The site on this target, a DUF5666 domain-containing protein from Mesorhizobium, asks a binder to handle two kinds of chemistry at once. Its strands present arginines and small polar groups that need partners when buried, while the neighbouring loops present aromatic and aliphatic side chains. The starting design was a helical minibinder of 77 residues that met this surface mainly with its first and third helices. Every structure and every effect on binding described here came from computation, and none was measured.

Target sequence: MAKGIKVGDEVAITATVRRRVTEDRVSVSIPSYGFPHSIVDRTSTVKKGQHVELTGDVTQINGDLVTVNLGVPVTVNMDTLKLVTSYVPPKRKAPLVGLKKTGRASVT

Starting binder, the first baseline: SSRRERRRRLAALLNRFNDVVERFLESNGLSDADFREIESLFRQIMRRAREFPDLRGPVMDAAFQLEEVRALRRRLQ

The two are predicted to dock like this:
Amino acid sequence: MAKGIKVGDEVAITATVRRRVTEDRVSVSIPSYGFPHSIVDRTSTVKKGQHVELTGDVTQINGDLVTVNLGVPVTVNMDTLKLVTSYVPPKRKAPLVGLKKTGRASVT
Amino acid sequence: SSRRERRRRLAALLNRFNDVVERFLESNGLSDADFREIESLFRQIMRRAREFPDLRGPVMDAAFQLEEVRALRRRLQ
């Protein structure tokens, strides 16, 4: 069942911190994503098990699978995503690197 | 081997790569054996990555982590 998410939308997914990789990067688990993922985080305050919200633009949808730009392409089940900002296309298609920001982690 | 089996092989390499990186970092970057295994796994990943463009996300993430691992080794040398 679609949640009204479409290509171009900005969406959020809650990830869980696994470990810090370096002073600048942490490894996270992303629900329904079967691969490792890491994000830039320059704070020193995240802890193993902490939830962080990642945001990014939808680049592709194939049935229940949604690909989101989280710094790299990440494909997850639609039911793991929350809509943040609905895409409003211009009169002609915007370039792929339009006005929307790329994915960004938030610490909670 | 089938395309499905080759895809599972690449997925397994990507997950093994992450596991070895974790072990290497737990050794504070001091395990030469883990470092060599990380580089070997990445070469195996790159040999297979072109066939599966839908996995470029995990491959790109592994490349980011490899650069971090290499930077740590340089600082310790």
């Amino acid at each position: 069942m679609a949640k009204g998410i479409k290509v171009g939308d900005e969406v959020a997914i809650t990830a869980t911190v696994r470990r810090r990789v370096t002073e600048d990067r942490v490894s996270v688990s992303i629900p329904s994503y079967g691969f490792p993922h890491s994000i830039v985080d320059r704070t020193s305050t995240v802890k193993k098990g902490q939830h962080v919200e990642l945001t990014g633009d939808v680049t592709q949808i194939n049935g229940d699978l949604v690909t989101v730009n989280l710094g790299v392409p990440v494909t997850v089940n639609m039911d793991t995503l929350k809509l943040v900002t609905s895409y409003v296309p211009p009169k002609r298609k915007a370039p792929l690197v339009g006005l929307k920001k790329t994915g960004r982690a938030s610490v909670t | 081997s089938s395309r499905r089996e080759r895809r599972r092989r690449l997925a397994a390499l990507l997950n093994r790569f992450n596991d070895v990186v974790e072990r290497f970092l737990e050794s504070n970057g001091l395990s030469d054996a883990d470092f060599r295994e990380i580089e070997s796994l990445f070469r195996q990943i790159m040999r297979r990555a072109r066939e599966f463009p839908d996995l470029r996300g995990p491959v790109m993430d592994a490349a980011f982590q490899l650069e971090e691992v290499r930077a740590l080794r340089r600082r310790l040398q």

## Candidate 1: positions 15, 25 and 26

With N15L, L25Y and E26M in the first helix, the binder was predicted to bind far more tightly, and this became the baseline. Leu15 settled against target Pro36, which asparagine had only grazed. Tyr25 spread across target Arg20, Val21 and Thr22, where leucine had reached only Val21. Met26, like the glutamate before it, had no lasting contact. Broader packing plausibly helped, but the credit could not be divided among the swaps here.

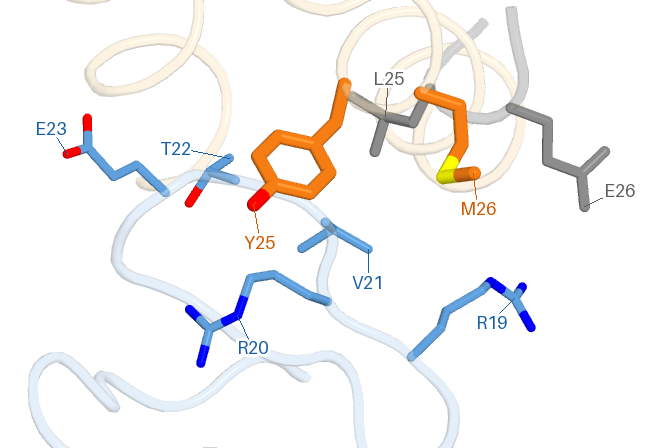
L25Y and E26M beside target Arg19 through Glu23, with old side chains in gray, new ones in orange and target residues in blue. Throughout, dashed lines are the polar contacts of just the one model drawn; the discussion ignores those that don't recur across predictions.

## Candidate 2: position 65

Q65L, in the third helix, tightened predicted binding and was carried forward. Glutamine had rested on target Val21 and Ser38, whereas leucine lay against target Arg25. Nearby, binder Glu68 gained hydrogen bonds to target Thr22 and the backbone of Asp24. Arginine has a long hydrocarbon stem, which may have made it a suitable partner for leucine despite its charge.

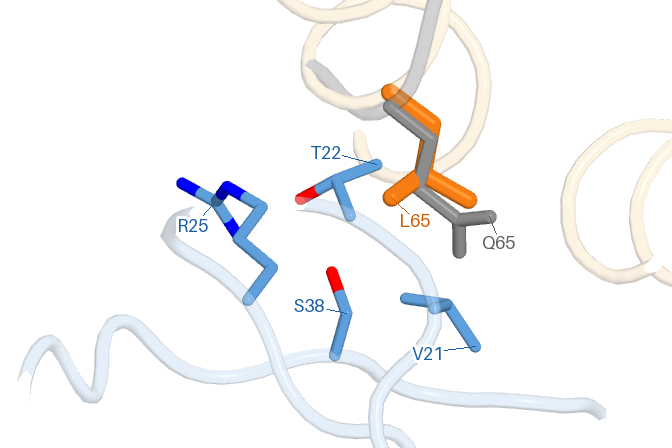
Q65L with target Val21, Thr22, Arg25 and Ser38.

## Candidate 3: positions 11, 22 and 60

The combination of A11L, E22W and M60L was predicted to bind far more weakly and was dropped. The binder adopted a different pose. Glu22 had formed salt bridges with target Arg18 and Arg19, but tryptophan merely leaned on Arg18. Leu60 lost methionine's hold on target Val72 and Pro73, while position 11 stayed on target Phe35. Lost charge pairing and lost loop packing could both have contributed.

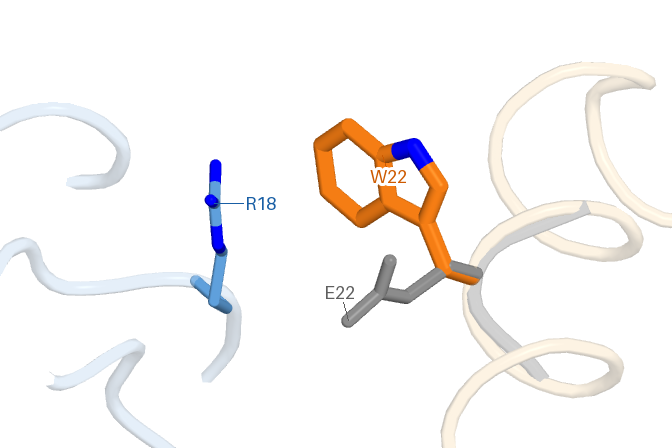
E22W near target Arg18, with the old binder laid onto the new pose.

## Candidate 4: position 25

Y25L alone made predicted binding much weaker, so tyrosine stayed. Its side chain had covered the target from Arg20 through Glu23, and leucine touched only Val21 of that stretch. Binder Glu22, Asp61 and Leu65 also lost packing. In this baseline, tyrosine seemed to help seat both helices.

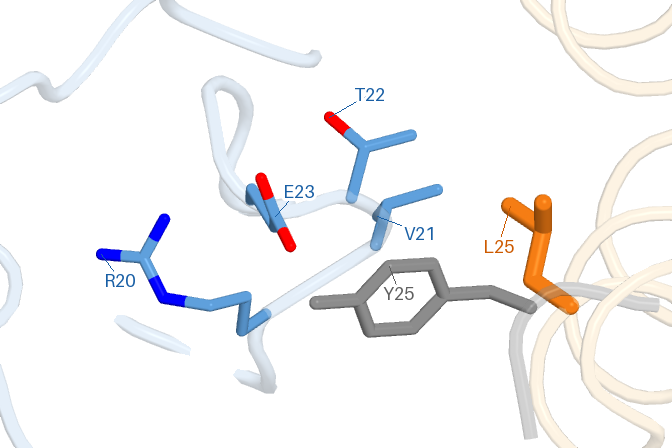
Y25L against target Arg20, Val21, Thr22 and Glu23.

## Candidate 5: positions 27, 61 and 65

A candidate carrying S27P, D61Q and L65M was predicted to bind far more weakly and was set aside. Gln61 kept aspartate's hydrogen bonds to target Ser38, but Met65 gave up leucine's contact with target Arg25, and binder Glu68 lost its bond to the target Asp24 backbone. Position 27 had no stable contact either way, although proline, which lacks a backbone amide hydrogen, may have disturbed the first helix.

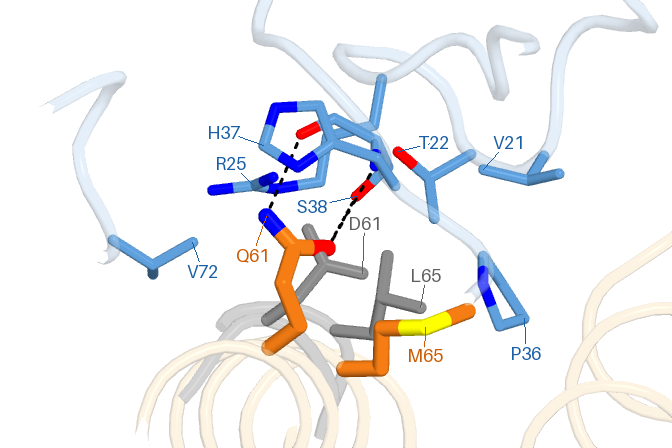
D61Q and L65M among target Val21, Arg25, His37, Ser38 and Val72.

## Candidate 6: positions 11, 15 and 65

Together, A11T, L15I and L65V sharply weakened predicted binding, leaving the baseline unchanged. The three positions lost their respective contacts with target Phe35, Pro36 and Arg25, and Val65 only brushed target Ser38. All the new side chains branch next to the backbone, a shape that tends to suit helices poorly and may also have fitted these surfaces less well.

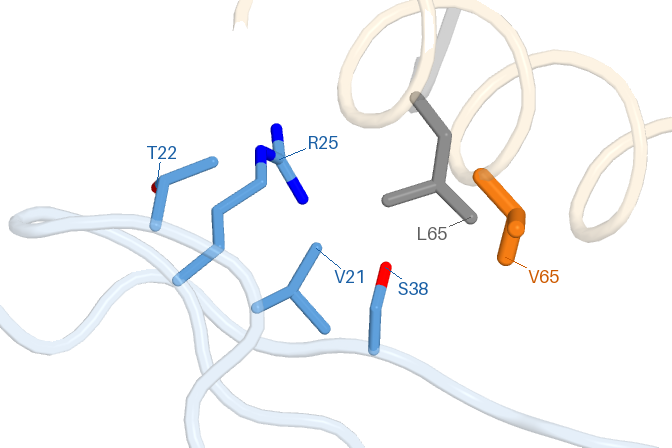
L65V near target Val21, Thr22, Arg25 and Ser38.

## Candidate 7: positions 21, 22 and 75

After V21Q, E22L and R75H, the binder was expected to bind far more weakly, and none was kept. It could not be placed reliably, so its new contacts were unknown. In the baseline, binder Val21 had scarcely met the target, but Glu22 had paired with target Arg18 and Arg19, and Arg75 with target Glu23. Removing those charges was a plausible cause.

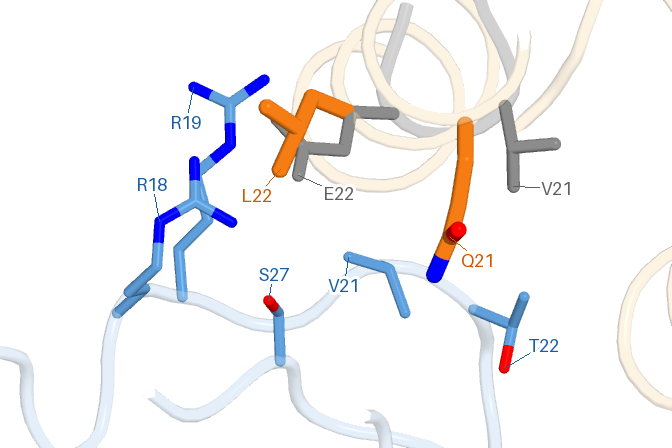
E22L and V21Q near target Arg18, Arg19, Val21 and Thr22, with the variant laid onto the earlier pose.

## Candidate 8: position 57

G57W gave far weaker predicted binding and was rejected. The glycine, in the third helix, had lain just within reach of target Tyr33, Val72 and Pro73. No dependable pose emerged with tryptophan, which suggested too little room there for a large ring.

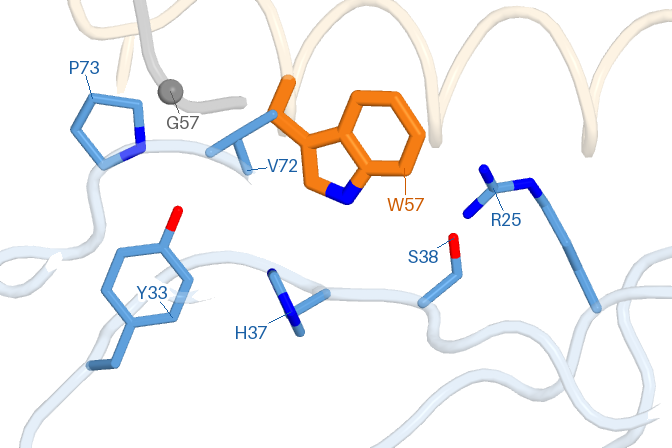
G57W with target Tyr33, His37, Val72 and Pro73.

## Candidate 9: position 15

The L15H variant was predicted to bind more tightly and became the baseline. Histidine preserved leucine's packing against target Pro36 and added a hydrogen bond to the backbone of target Gly34. The gain probably came from a ring that could both cover a nonpolar surface and satisfy a polar group in the loop.

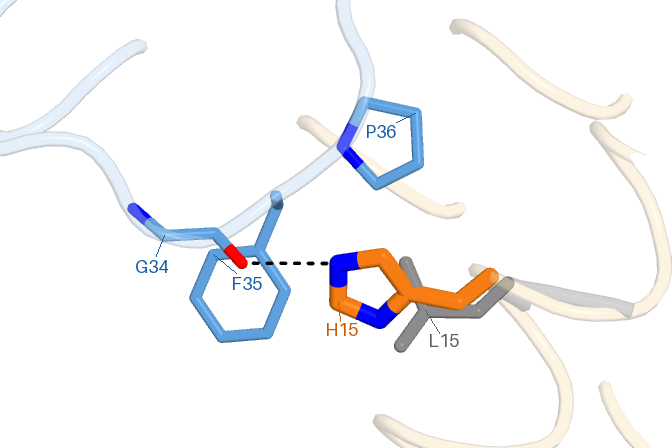
L15H beside target Gly34, Phe35 and Pro36.

## Candidate 10: position 61

On its own, D61Q left predicted binding about the same and was not adopted. Glutamine retained the packing on target His37 and Ser38 and the hydrogen bonds to Ser38, and it also reached target Val72. Elsewhere, binder Leu14 replaced Ala11 against target Phe35, and Met60 slipped off target Pro73. Gains and losses appeared to cancel.

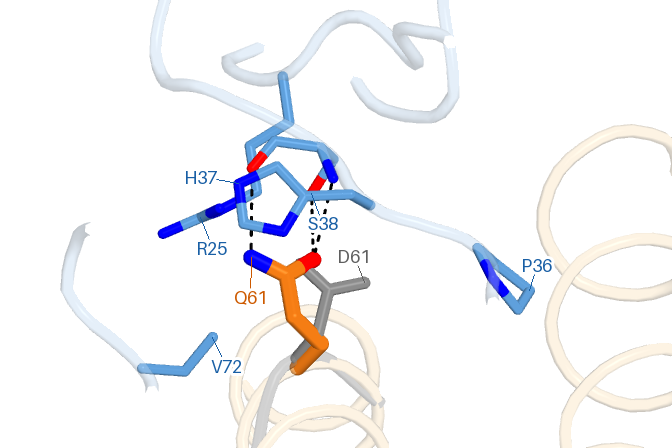
D61Q near target Pro36, His37, Ser38 and Val72.

## Candidate 11: position 65

Restoring glutamine with L65Q weakened modelled binding, so leucine remained. Leu65 had been lying against target Val21 and Arg25, which glutamine only skimmed, and binder Glu68 lost its packing on target Asp24. This agreed with candidate 2 and supported a preference for leucine's nonpolar packing here.

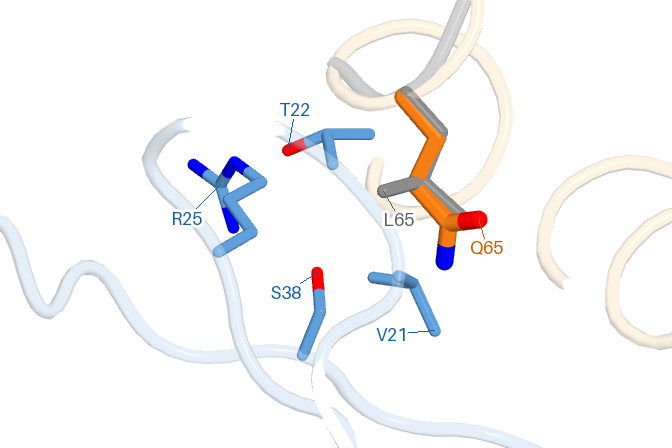
L65Q facing target Val21, Thr22, Arg25 and Ser38.

## Candidate 12: positions 25, 64 and 68

Y25E, F64A and E68L produced a binder predicted to bind far more weakly, and the baseline stood. Its placement was uncertain, leaving only the old contacts as evidence. Tyr25 had covered target Val21 through Glu23, and Phe64 had spanned target Arg25 and Val72. Glu68 had made hydrogen bonds to target Thr22 and the Asp24 backbone, plus a salt bridge to Arg25. Any of these losses could have mattered.

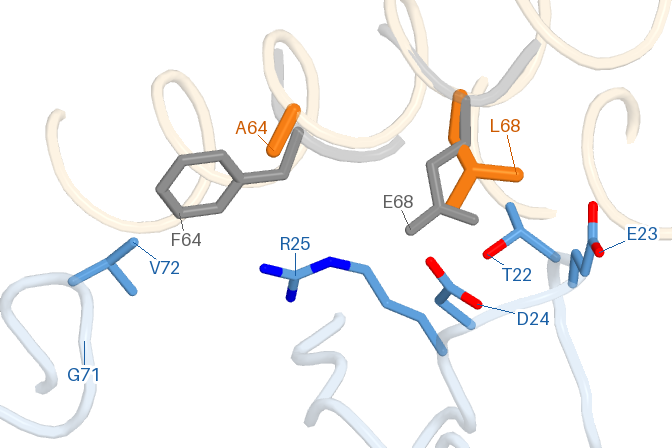
E68L and F64A near target Thr22, Asp24, Arg25 and Val72, with the variant laid onto the earlier pose.

## Candidate 13: position 18

N18L made little difference to predicted binding, and asparagine was retained. Leucine kept the contact with target Pro36 and extended to target Val21 and Ser27, while binder Leu14 also met Pro36. The contacts did not explain why the extra packing brought no benefit.

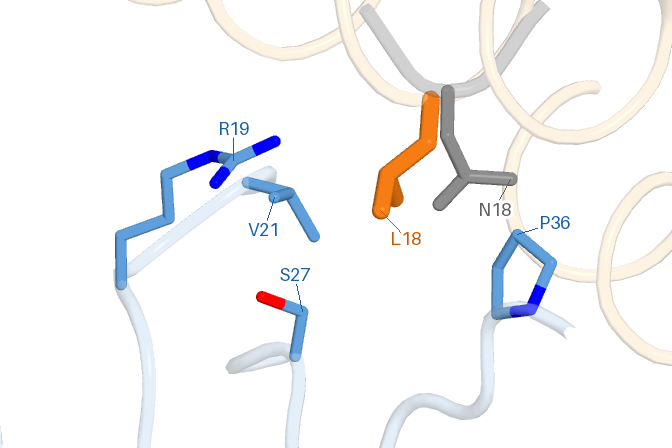
N18L among target Arg19, Val21, Ser27 and Pro36.

## Candidate 14: positions 15, 25 and 61

With H15L, Y25L and D61Q combined, the binder was predicted to bind more tightly, and all three entered the baseline. Leu15 lay on target Phe35, giving up histidine's contacts with Gly34 and Pro36. Leu25 held target Val21 and Thr22 but not Glu23. Gln61 kept the bonds to target Ser38 and added others to His37 and the Pro36 backbone. Binder Leu14 gained target Phe35, and Glu22 engaged target Arg18 and Ser27, although Phe64 and Leu65 came away from target Arg25.

Separate comparisons had favored histidine at 15, strongly favored tyrosine at 25 and shown no preference at 61. The swaps therefore seemed to depend on one another, perhaps through a small adjustment in how the helices sat.

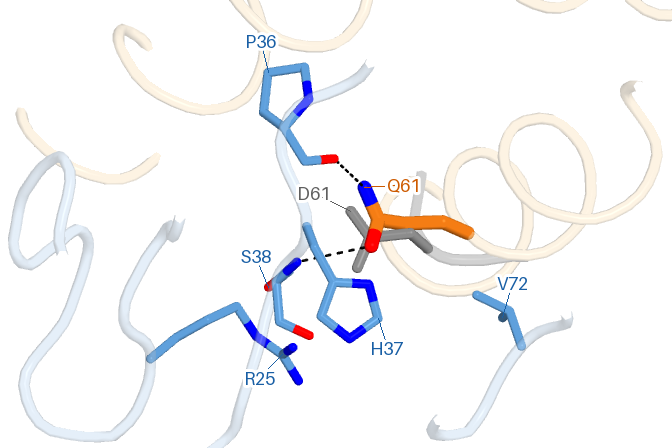
D61Q alongside target Pro36, His37, Ser38 and Val72.

## Candidate 15: position 25

L25F was predicted to weaken binding and was not kept. Phenylalanine touched target Val21 and Thr22, just as leucine had. However, binder Met26 lost target Arg19, and Gln61 traded packing on target Ser38 for Val72. In this baseline, the ring may have displaced other contacts without finding new partners of its own.

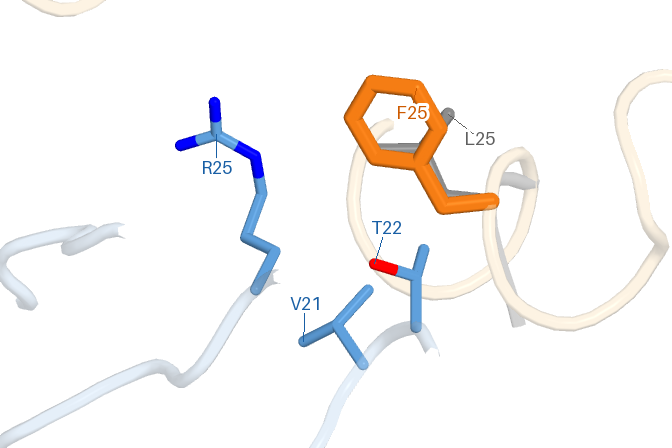
L25F against target Val21, Thr22 and Arg25.

## Candidate 16: position 55

The L55I swap, in a binder loop, led to weaker predicted binding, so leucine stayed. Both isomers rested on target Phe35, and the contacts offered no explanation. The different branching may have fitted the ring less closely.

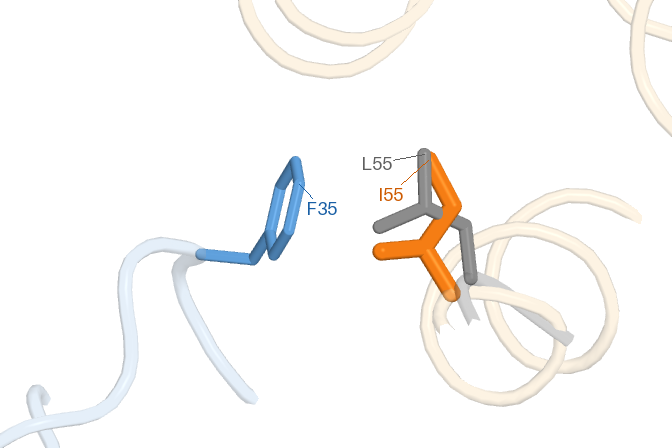
L55I beside target Phe35.

## Candidate 17: position 22

With E22Q alone, the binder was predicted to bind far more weakly, and glutamate was kept. Glu22 had formed salt bridges with target Arg18 and Arg19 and a hydrogen bond to Ser27, whereas the variant had no trustworthy pose. Glutamine is nearly the same size but neutral, making this the clearest sign that the negative charge mattered.

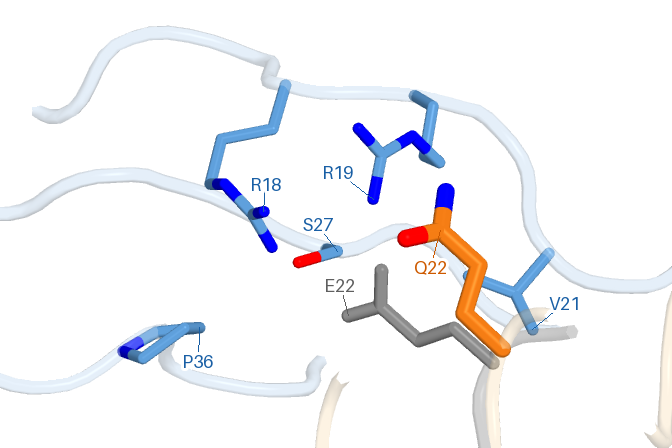
E22Q near target Arg18, Arg19 and Ser27, with the variant laid onto the earlier pose.

## Candidate 18: position 57

Tried on the newer baseline, G57W again gave much weaker predicted binding and was discarded. Glycine had still been grazing target Tyr33, Val72 and Pro73, and the tryptophan variant could not be positioned with confidence. Crowding remained the likely reason.

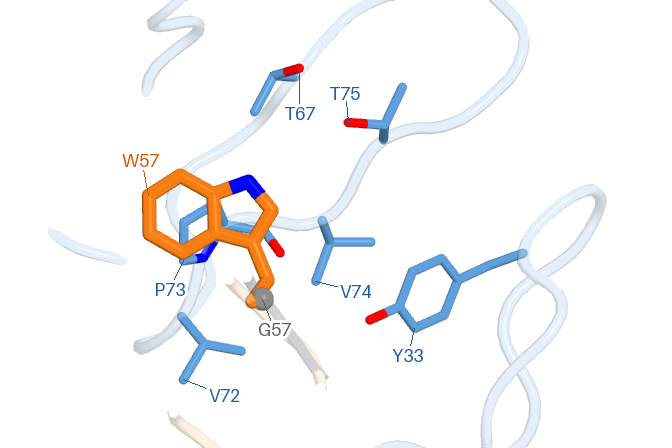
G57W near target Tyr33, Thr67, Val72 and Pro73, with the variant laid onto the earlier pose.

## Candidate 19: positions 18, 26 and 61

A binder with N18H, M26R and Q61S was predicted to bind more weakly and did not replace the baseline. His18 stayed on target Pro36. Arg26 kept methionine's contacts with target Arg19 and Val21 and bonded to the Arg20 backbone, but it put a positive charge close to Arg19. The short Ser61 lost glutamine's hydrogen bonds to target Pro36, His37 and Ser38. Repulsion, lost bonds or both could have been responsible.

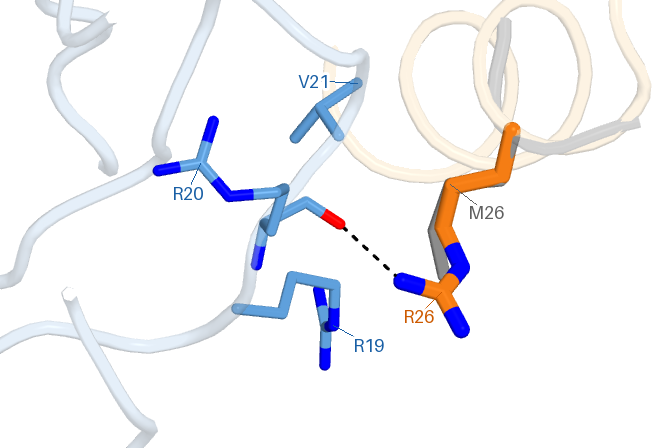
M26R with target Arg19, Arg20 and Val21.

## The resulting design

Candidate 14 was the best overall and was predicted to bind far more tightly than the start, with a confidently modelled interface. Its net swaps were N15L, E26M, D61Q and Q65L.

Final sequence: SSRRERRRRLAALLLRFNDVVERFLMSNGLSDADFREIESLFRQIMRRAREFPDLRGPVMQAAFLLEEVRALRRRLQ

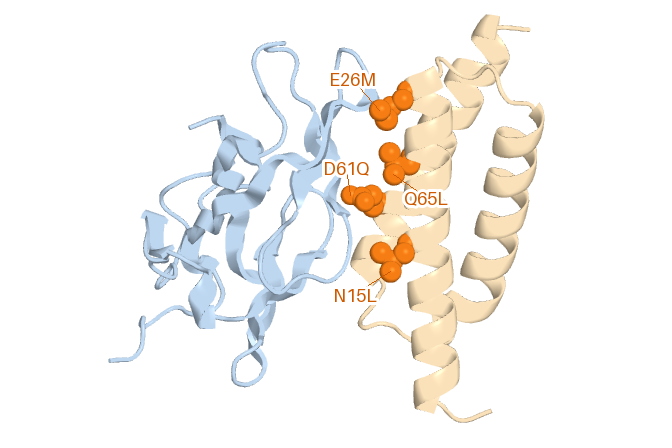
The whole final complex, with the target in pale blue, the binder in pale orange and side chains that differ from the start as orange spheres.

The predictions favored a negative charge at binder position 22, facing target Arg18 and Arg19, and a nonpolar cluster of Ala11, Leu14, Leu15, Leu55 and Pro58 around target Phe35. At 61 they favored a side chain able to hydrogen-bond with target Ser38, either aspartate or glutamine. Positions 15, 25 and 61 were best treated as a set: histidine, tyrosine and aspartate did well, and two leucines with glutamine did better. Leucine beat glutamine at 65, although it had no steady contact in the final model. Met60 and Phe64 covered target Val72, and Glu68 paired with target Arg25, but none was varied alone.

The predictions argued against neutralizing Glu22, putting tryptophan at 57 or isoleucine at 55, and using phenylalanine at 25 in the final setting. Proline or beta-branched residues in the helices, serine at 61 and a positive charge beside target Arg19 also deserved caution, though that evidence came only from combined swaps.